# Mutating an antibody Fv against a BlaI/MecI/CopY family regulator

The target was a BlaI/MecI/CopY family transcriptional regulator from an Acidimicrobiales bacterium.

Target sequence: MGALEKAVMDVVWTDGGWMAPGEVHALLASERGLAYTTVTTVMVRLFDKGRLERRKDGRAFAYHPTSTRTEWAAAQMDQALGAVVDRRSTLTHFLDRLDDADRTQIRRMLIAKEHS

Starting heavy (HC) and light (LC) chains, each numbered sequentially: VH: DVQLQESGPSLVKPSQTLSLTCSVTGDDNRGNHSSWIRKFPGNRLEYMGYVNYRGSPQYNPSLKSRISITRDTSKNQYYLDLNSVTTEDTATYYCANDGGKYWGQGTLVTVSA VL: DIVLTQSPATLSVTPGNSVSLSCRASQSVGAMMHWYQQKSHESPRLLIKYAKLRESGIPSRFRGRGRGTRFRLSINSVETEDFGMYFCQQRKSRPVTFGGGTKLEIK

Co-folded model of the target and the binder:
């Protein structure tokens, strides 16, 4: 995901509601000096990729993310795991990169799922 | 052209559940969130949480164990349940839509023995 | 939680004069700041979203500015219908929080 696409998704996820391109542009232009049409083009591209959904709002569209930030992150992790031949080694490397707090939390979550 | 109205009891006893309904009428082009906000005596506002158009809620962590926000799309209604209330939950309760563009008129709920 | 501090608590003004209301955040909220007006016996009314965008139907005499931790709402040539409470709201970090309000009253 390109840098501007990531910036747009971060704005939309933080807002949590439906956003028009002008609202996204107002947030991003204060930092990036972007043209309105550049923001609109990126939002249409994200819609075409299935990352945003949209509805008519007067004569324009308003956009909403198709998943939460955490849902998207989990899907990216699952996709990465599915693309490798050696899943066990991949998971071992991932767990080795976690700090102790995250590792402990994962252990607790796994135990909880076994008893639900 | 969008109207929201809160309904429910004006008096609730401590330890009971406060249940409110937000009824929405009018054309909602954005398929909007329903948020609940309360105003305490002394004019302090607290954002309680929301439910999005697909039914996914997000809650203020200070209320997480006590709050539920749900919706019924067939009735265009949104619901607030707040469990185990105390007198500190006495406030005017508002439902709101679309990031705060549309608000109900508010309903005062008093929690008293 | 991000604490929003509004000042002054009360602002007395003669109609026709201009005022500026302050909102300070305890940590950066970028431009994710909204402003509301609440008159007596009314619900809050959204004035400014994302620090500087006026909501539809809001008179141009209302102007927002700021970024990061310091925000202002300006009202140019205050009219009698402008008296009431004004609240800032940040939406950058959960939970969403409000400032304590500024009361705009007739001098």
């Amino acid at each position: 995901m390109g840098a501007l696409e990531k910036a747009v998704m971060d704005v939309v996820w933080t807002d949590g509601g439906w956003m028009a391109p002008g609202e996204v542009h107002a947030l991003l232009a204060s930092e990036r000096g972007l043209a309105y049409t550049t923001v609109t083009t990126v939002m249409v591209r994200l819609f075409d990729k299935g990352r945003l959904e949209r509805r008519k709002d007067g004569r324009a569209f308003a956009y909403h993310p198709t998943s939460t930030r955490t849902e998207w992150a989990a899907a990216q992790m699952d996709q990465a795991l599915g693309a490798v031949v050696d899943r066990r080694s991949t998971l071992t490397h991932f767990l080795d990169r976690l700090d102790d707090a995250d590792r402990t939390q994962i252990r607790r979550m796994l135990i909880a799922k076994e008893h639900s | 052209d969008v109207q929201l109205q809160e309904s429910g009891p004006s008096l609730v006893k401590p330890s009971q559940t406060l249940s409110l309904t937000c009824s929405v009428t009018g054309d909602d082009n954005r398929g909007n969130h329903s948020s609940w906000i309360r105003k305490f005596p002394g004019n302090r506002l607290e954002y309680m949480g929301y439910v999005n158009y697909r039914g996914s809620p997000q809650y203020n962590p200070s209320l997480k164990s006590r709050i539920s926000i749900t919706r019924d799309t067939s009735k265009n209604q949104y619901y607030l349940d707040l469990n185990s209330v105390t007198t500190e939950d006495t406030a005017t309760y508002y439902c709101a839509n679309d990031g705060g563009k549309y608000w109900g008129q508010g309903t005062l709920v008093t929690v008293s023995a | 939680d991000i604490v929003l501090t509004q000042s002054p608590a009360t602002l007395s003004v003669t109609p026709g004069n201009s005022v500026s209301l302050s909102c300070r955040a305890s940590q950066s909220v970028g431009a994710m700041m909204h402003w509301y007006q609440q008159k007596s016996h009314e619900s809050p009314r959204l004035l400014i979203k994302y620090a500087k965008l006026r909501e539809s139907g809001i008179p141009s005499r209302f102007r927002g500015r700021g970024r990061g931790t310091r925000f202002r709402l300006s009202i140019n040539s205050v009219e009698t219908e402008d008296f009431g409470m004004y609240f800032c709201q940040q939406r950058k970090s959960r939970p969403v929080t409000f400032g304590g309000g500024t009361k705009l009253e007739i001098k």

Every structure and binding effect described here was predicted by computer, not measured.

## The CDR2 tyrosines and neighboring loops

The first mutant was HC Tyr53Trp + LC Tyr50Asn. HC Tyr53 had hydrogen-bonded to target Glu53 and rested against His64, while LC Tyr50 had hydrogen-bonded to target Asp15 and lain against Met19, Glu23 and Leu27. The pair greatly impaired predicted binding relative to the parent, the best design so far. No reliable complex emerged, and either change could have been responsible.

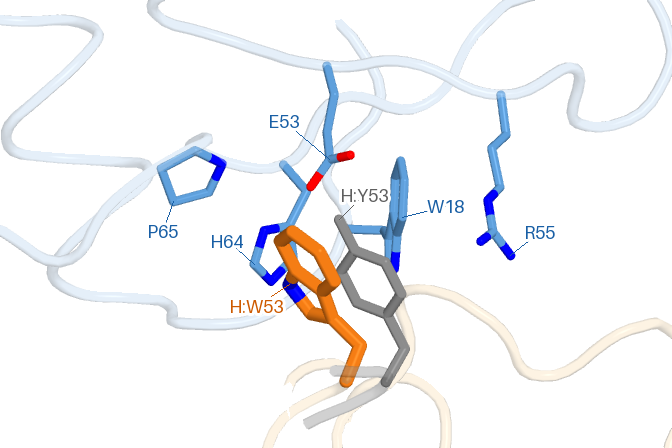
HC Tyr53Trp overlaid on the parent's pose near target Trp18, Glu53 and His64, with the old side chain gray, the new one orange and target residues blue. These views use one predicted model apiece and draw its polar contacts as dashes; the description keeps to bonds found in a majority of the models.

LC Tyr50Trp + LC Arg94Lys enlarged the ring beside target Asp15 and replaced a CDR-L3 arginine that only grazed target Thr14. Placed in the parent, they shifted predicted binding very unfavorably, leaving the docking uncertain. Tryptophan is aromatic, but it may not have reproduced tyrosine's fit or the reach of its hydroxyl.

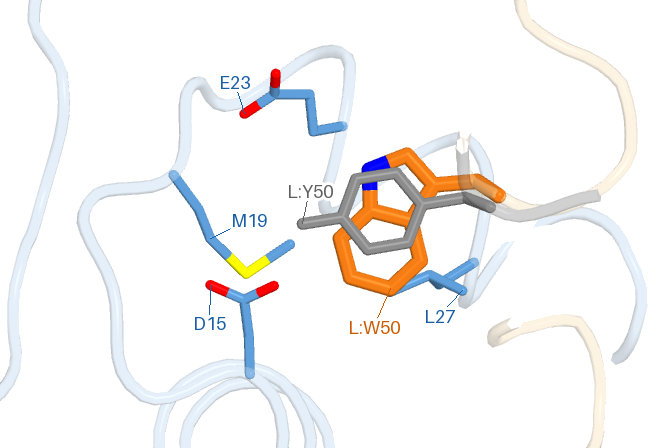
LC Tyr50Trp overlaid on the parent's pose among target Asp15, Met19, Glu23 and Leu27.

HC Asn29Tyr + LC Arg91Asn altered two marginal residues: HC Asn29 had skirted target Arg55 to Gly58, and LC Arg91 had brushed target Thr14 and Asp15. With both mutations in place, the binder was expected to bind far worse. It could not be placed with confidence, and such faint original contacts did not explain the loss.

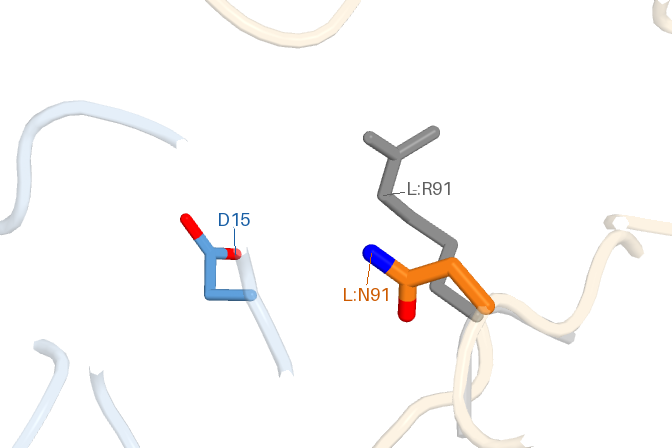
LC Arg91Asn overlaid on the parent's pose near target Asp15.

LC Ala31Pro changed a CDR-L1 residue just within reach of target Leu27. This variant was predicted to associate far less readily than the parent and had no dependable binding geometry. Proline restricts the backbone and removes its amide hydrogen, so it may have distorted the loop.

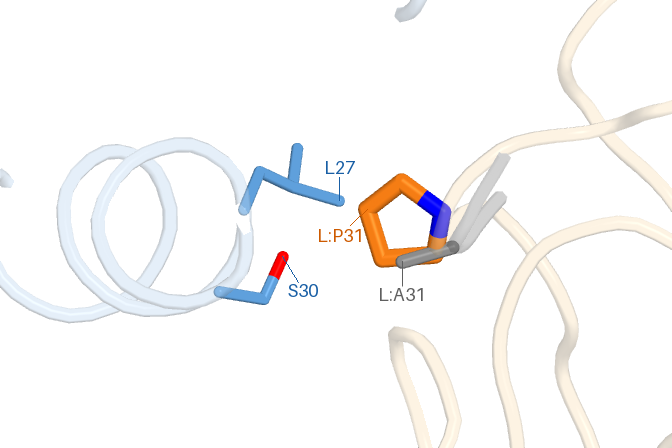
LC Ala31Pro overlaid on the parent's pose near target Leu27 and Ser30.

HC Asn32Pro + LC Tyr50Pro replaced an asparagine at the fringe of target Trp18 and the tyrosine bonded to target Asp15. The combination severely impaired computed binding, and the model settled on no clear arrangement. Loss of the tyrosine, strain in either loop, or both could have been the cause.

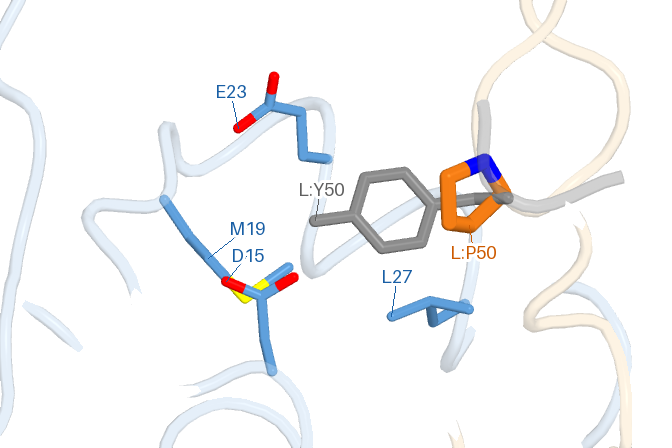
LC Tyr50Pro overlaid on the parent's pose among target Asp15, Met19, Glu23 and Leu27.

HC His33Ser shortened a CDR-H1 side chain that had lain against target Gly16 and Gly17 and hydrogen-bonded to the Gly16 backbone. It left predicted binding about where it was, and the parent was retained. Serine made no lasting contact, while HC Asn29 settled against target Asp57. The histidine's contacts were apparently dispensable.

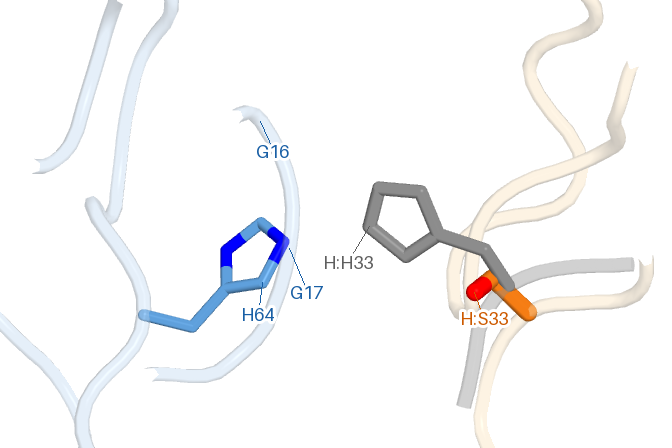
HC His33Ser near target Gly16, Gly17 and His64.

LC Tyr50Ile, on its own, replaced the ring that had spanned target Asp15, Met19, Glu23 and Leu27. With isoleucine in place, the modelled binder bound far worse and lacked a trustworthy pose. Hydrophobicity alone was evidently insufficient: the site probably needed tyrosine's flat ring, its hydroxyl, or both.

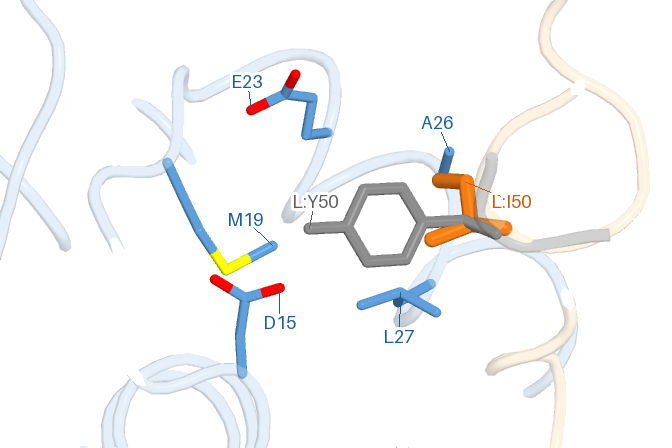
LC Tyr50Ile overlaid on the parent's pose among target Asp15, Met19, Glu23 and Leu27.

## Around target Thr14 and Trp18

LC Met32Phe changed a CDR-L1 residue resting on target Thr14, Asp15 and Leu27. The variant was predicted to associate more readily and became the parent. Phenylalanine kept those contacts and also reached target Val11, suggesting that a rigid ring filled this partly hydrophobic patch between helices better than flexible methionine. Elsewhere, LC Lys92 met target Thr14 and HC Asn29 met target Asp57. HC Gly31 gained a backbone hydrogen bond to target Arg55, while HC His33 lost its bond to target Gly16.

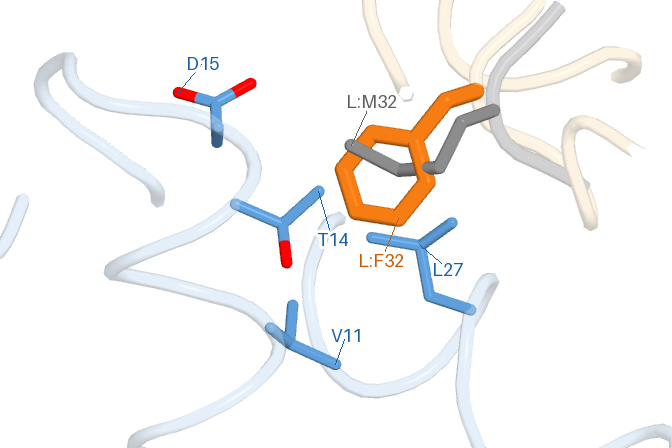
LC Met32Phe among target Val11, Thr14, Asp15 and Leu27.

HC Tyr53His + HC Asp98Phe came next. HC Tyr53 had engaged target Glu53 and His64, and HC Asp98, in CDR-H3, had touched target Gly17 and hydrogen-bonded to the Trp18 backbone. The pair improved predicted binding and was carried forward. Histidine preserved the tyrosine's contacts and added target Trp18, while phenylalanine lay across target Asp15, Gly16 and Gly17. Glycines expose backbone that a ring can cover, and removing a negative charge near Asp15 may have helped, but neither mutation was tested alone.

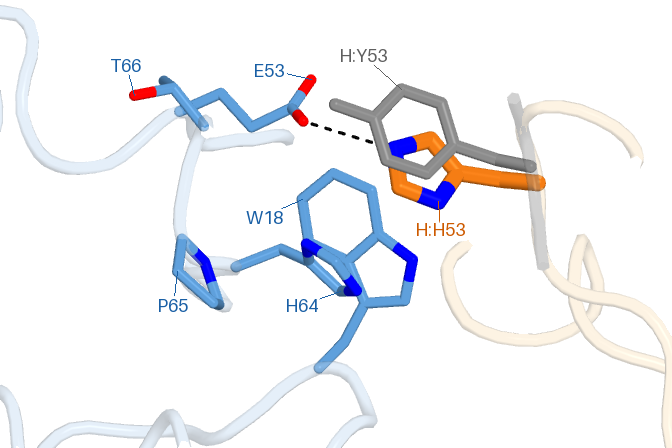
HC Tyr53His near target Trp18, Glu53 and His64.

HC Ser56Arg + LC Lys92Gly lengthened a CDR-H2 residue with no persistent target contact and removed the side chain leaning on target Thr14. In the parent, they left computed binding essentially where it was and were not kept. The arginine formed a salt bridge with target Glu71, while the glycine hardly reached Thr14. Gain and loss may have cancelled, or both may have been minor.

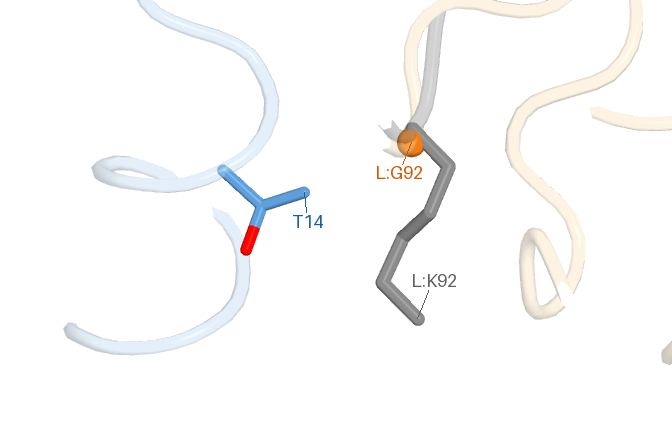
LC Lys92Gly beside target Thr14.

HC His33Asp + HC His53Tyr replaced a histidine now lying against target Gly17 and Trp18, and reversed the mutation facing target Trp18, Glu53 and His64. With these in place, the binder was expected to bind about the same, so the parent stood. Aspartate only brushed Trp18, and HC Arg30 lost its hold on target Trp18 and Glu23. Tyrosine reproduced the contacts of HC His53, suggesting that either polar ring suited that site.

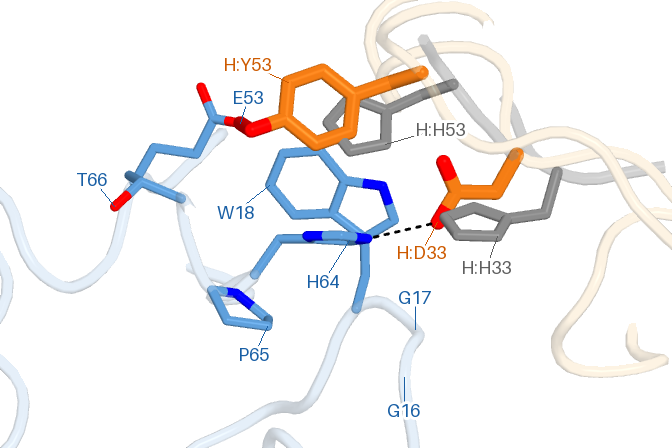
HC His53Tyr + HC His33Asp near target Gly16, Gly17, Trp18, Glu53 and His64.

LC Lys92Leu altered the CDR-L3 lysine that rested on target Thr14. This variant was predicted to associate less readily than the parent. Leucine scarcely met Thr14, and contacts were lost farther away, including that of HC Phe98 with target Asp15. Since glycine had been tolerated here alongside HC Ser56Arg, leucine's branched bulk may have mattered more than the missing charge.

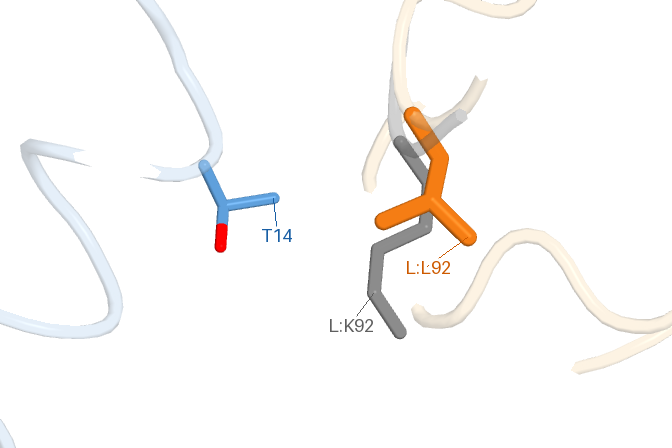
LC Lys92Leu beside target Thr14.

## The target's strands and helical face

HC Arg30Tyr + HC His53Ser changed two well-connected residues. HC Arg30 had formed salt bridges with target Glu23 and Asp57, lain against Trp18 and Ala62, and hydrogen-bonded to the Trp18 backbone. HC His53 had engaged target Trp18, Glu53 and His64. The pair impaired predicted binding. Tyrosine made only a backbone hydrogen bond to Trp18, serine barely reached its neighbors, and HC Arg54 lost its salt bridge to target Glu53. Serine may have been too small, though its effect was not isolated.

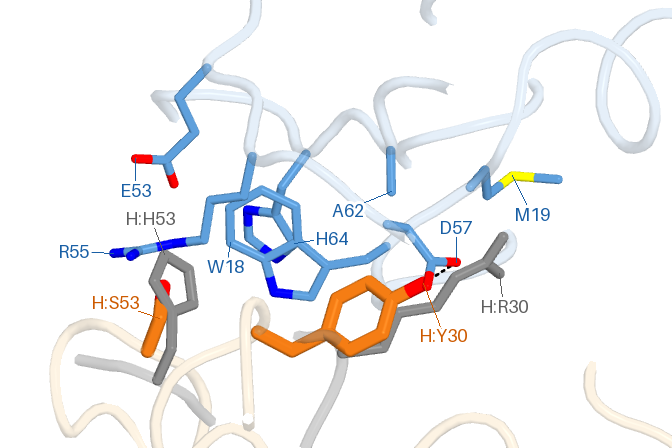
HC Arg30Tyr + HC His53Ser near target Trp18, Glu53, Asp57, Ala62 and His64.

LC Tyr50Val + LC Leu53Pro replaced the tyrosine bonded to target Asp15 and a leucine lying along target Glu23 and Ala26. Introduced into the parent, they shifted predicted binding sharply for the worse, with no credible docking. This agreed with the other Tyr50 replacements, although proline could also have disturbed CDR-L2.

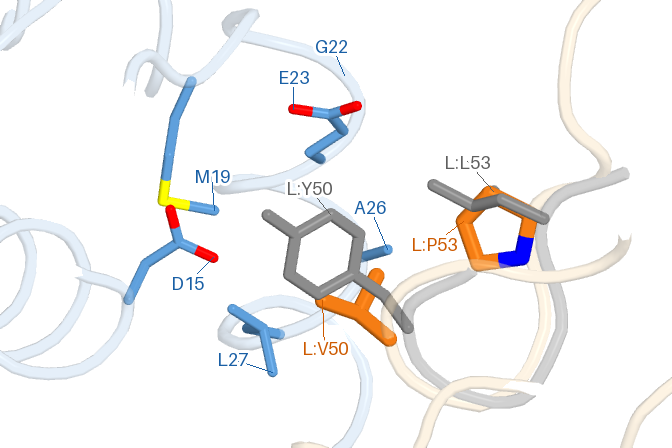
LC Tyr50Val + LC Leu53Pro near target Asp15, Met19, Glu23, Ala26 and Leu27.

## The CDR1 loops and CDR-H3

HC His33Phe + LC Gly30Arg replaced the histidine beside target Gly17 and Trp18 and a glycine with no regular target contact. With both in place, the binder was expected to bind better, and it became the parent. Phenylalanine made no lasting contact, but the arginine formed salt bridges with target Asp10 and Glu31. LC Arg67 exchanged its salt bridge to Glu31 for a hydrogen bond to the target Ser30 backbone, and LC Tyr50 drew away from target Leu27. Pairing with the acidic residues was the likelier source of the gain, though it was not tested separately.

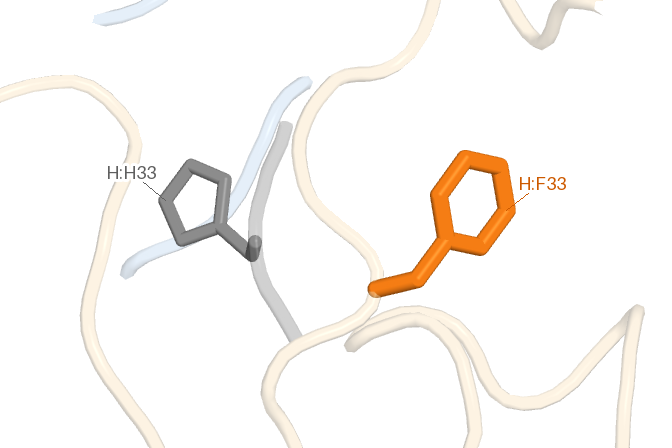
HC His33Phe, with the earlier binder overlaid on the mutant's pose and no target residue close enough to draw.

HC Phe98Tyr + LC Phe32Tyr added a hydroxyl to each of two rings, the first covering target Asp15 to Gly17 and the second touching target Val11, Thr14, Asp15 and Leu27. The variant was predicted to associate less readily than the parent. HC Tyr98 lay against target Arg55 instead, LC Tyr32 traded packing on Val11 for a hydrogen bond to its backbone, and HC Arg30 let go of target Trp18. New hydrogen bonds apparently did not repay the disturbed packing.

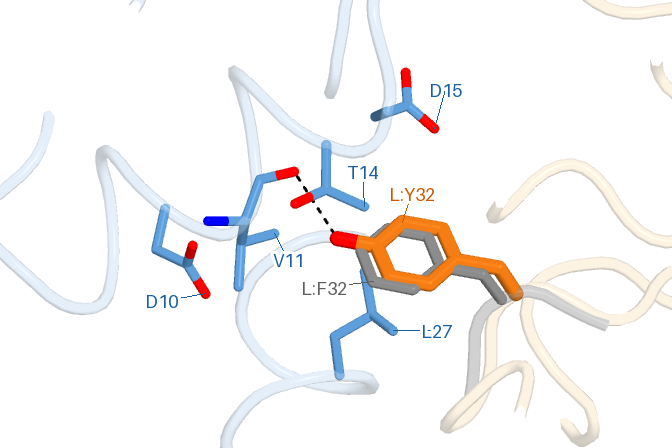
LC Phe32Tyr among target Val11, Thr14, Asp15 and Leu27.

HC Gly31Asn + HC Phe98Tyr changed a glycine that skimmed target Trp18 and Arg55, along with the ring over target Asp15 to Gly17. The pair did not appreciably move predicted binding and was set aside. Asparagine found no stable partner, while tyrosine stayed on Gly16 and Gly17 and hydrogen-bonded to the Asp15 backbone. This tolerance pointed toward LC Phe32Tyr, or its combination with HC Tyr98, as the previous mutant's problem.

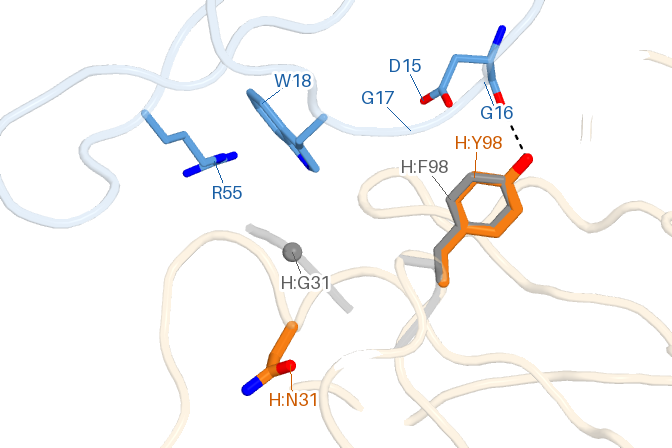
HC Phe98Tyr + HC Gly31Asn near target Asp15, Gly16, Gly17, Trp18 and Arg55.

HC Arg30Thr removed the arginine that reached target Trp18, Glu23, Asp57 and Ala62. Placed in the parent, it left computed binding roughly unchanged and was not adopted. Threonine made no sustained contact, and HC Asn29 lost target Asp57. The contacts did not explain this tolerance, though exposed salt bridges often contribute little. The earlier loss with HC Arg30Tyr + HC His53Ser therefore more likely came from the serine or from tyrosine's bulk.

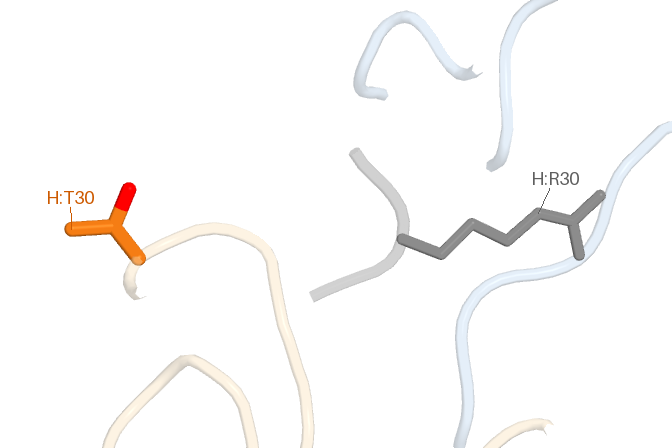
HC Arg30Thr, with the parent overlaid on the mutant's pose and no target residue close enough to draw.

## What this target wants

The best design carried HC His33Phe + HC Tyr53His + HC Asp98Phe + LC Gly30Arg + LC Met32Phe. It had a confidently modelled interface and was predicted to bind far better than the starting Fv.

Final sequences: VH: DVQLQESGPSLVKPSQTLSLTCSVTGDDNRGNFSSWIRKFPGNRLEYMGYVNHRGSPQYNPSLKSRISITRDTSKNQYYLDLNSVTTEDTATYYCANFGGKYWGQGTLVTVSA VL: DIVLTQSPATLSVTPGNSVSLSCRASQSVRAFMHWYQQKSHESPRLLIKYAKLRESGIPSRFRGRGRGTRFRLSINSVETEDFGMYFCQQRKSRPVTFGGGTKLEIK

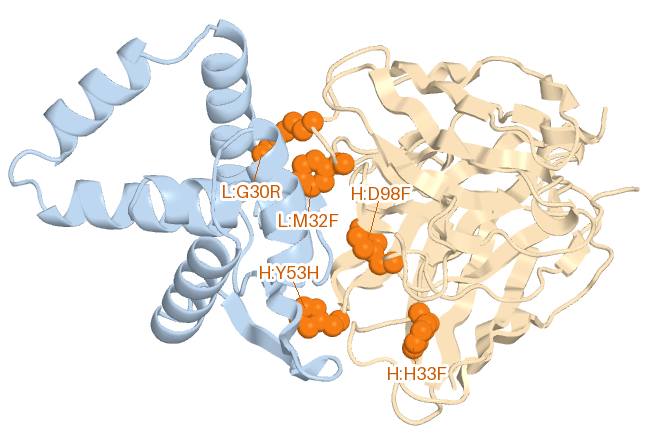
The whole final complex, with the target pale blue, the binder pale orange and side chains that differ from the start as orange spheres.

The predictions favored an interface built on rings. LC Tyr50, bonded to target Asp15 and resting on Met19 and Glu23, had the strongest case for preservation, since every mutant lacking it fared far worse. LC position 32 favored phenylalanine against target Val11, Thr14 and Leu27. HC position 98 accepted phenylalanine or tyrosine over target Gly16 and Gly17, and HC position 53 accepted histidine or tyrosine beside target Trp18, Glu53 and His64.

Around those rings, the models favored positive side chains facing acidic ones, notably LC Arg30 at target Asp10 and Glu31. LC Lys49 at target Glu23 and HC Arg54 at target Glu53 fitted that pattern but were never mutated. Not every contact mattered: HC positions 30 and 33 tolerated small replacements.

The predictions argued against proline at LC position 31 and leucine at LC position 92. Less firmly, because these came in pairs, they also disfavored the other loop prolines, tyrosine at LC position 32, serine at HC position 53, and HC Asn29Tyr + LC Arg91Asn.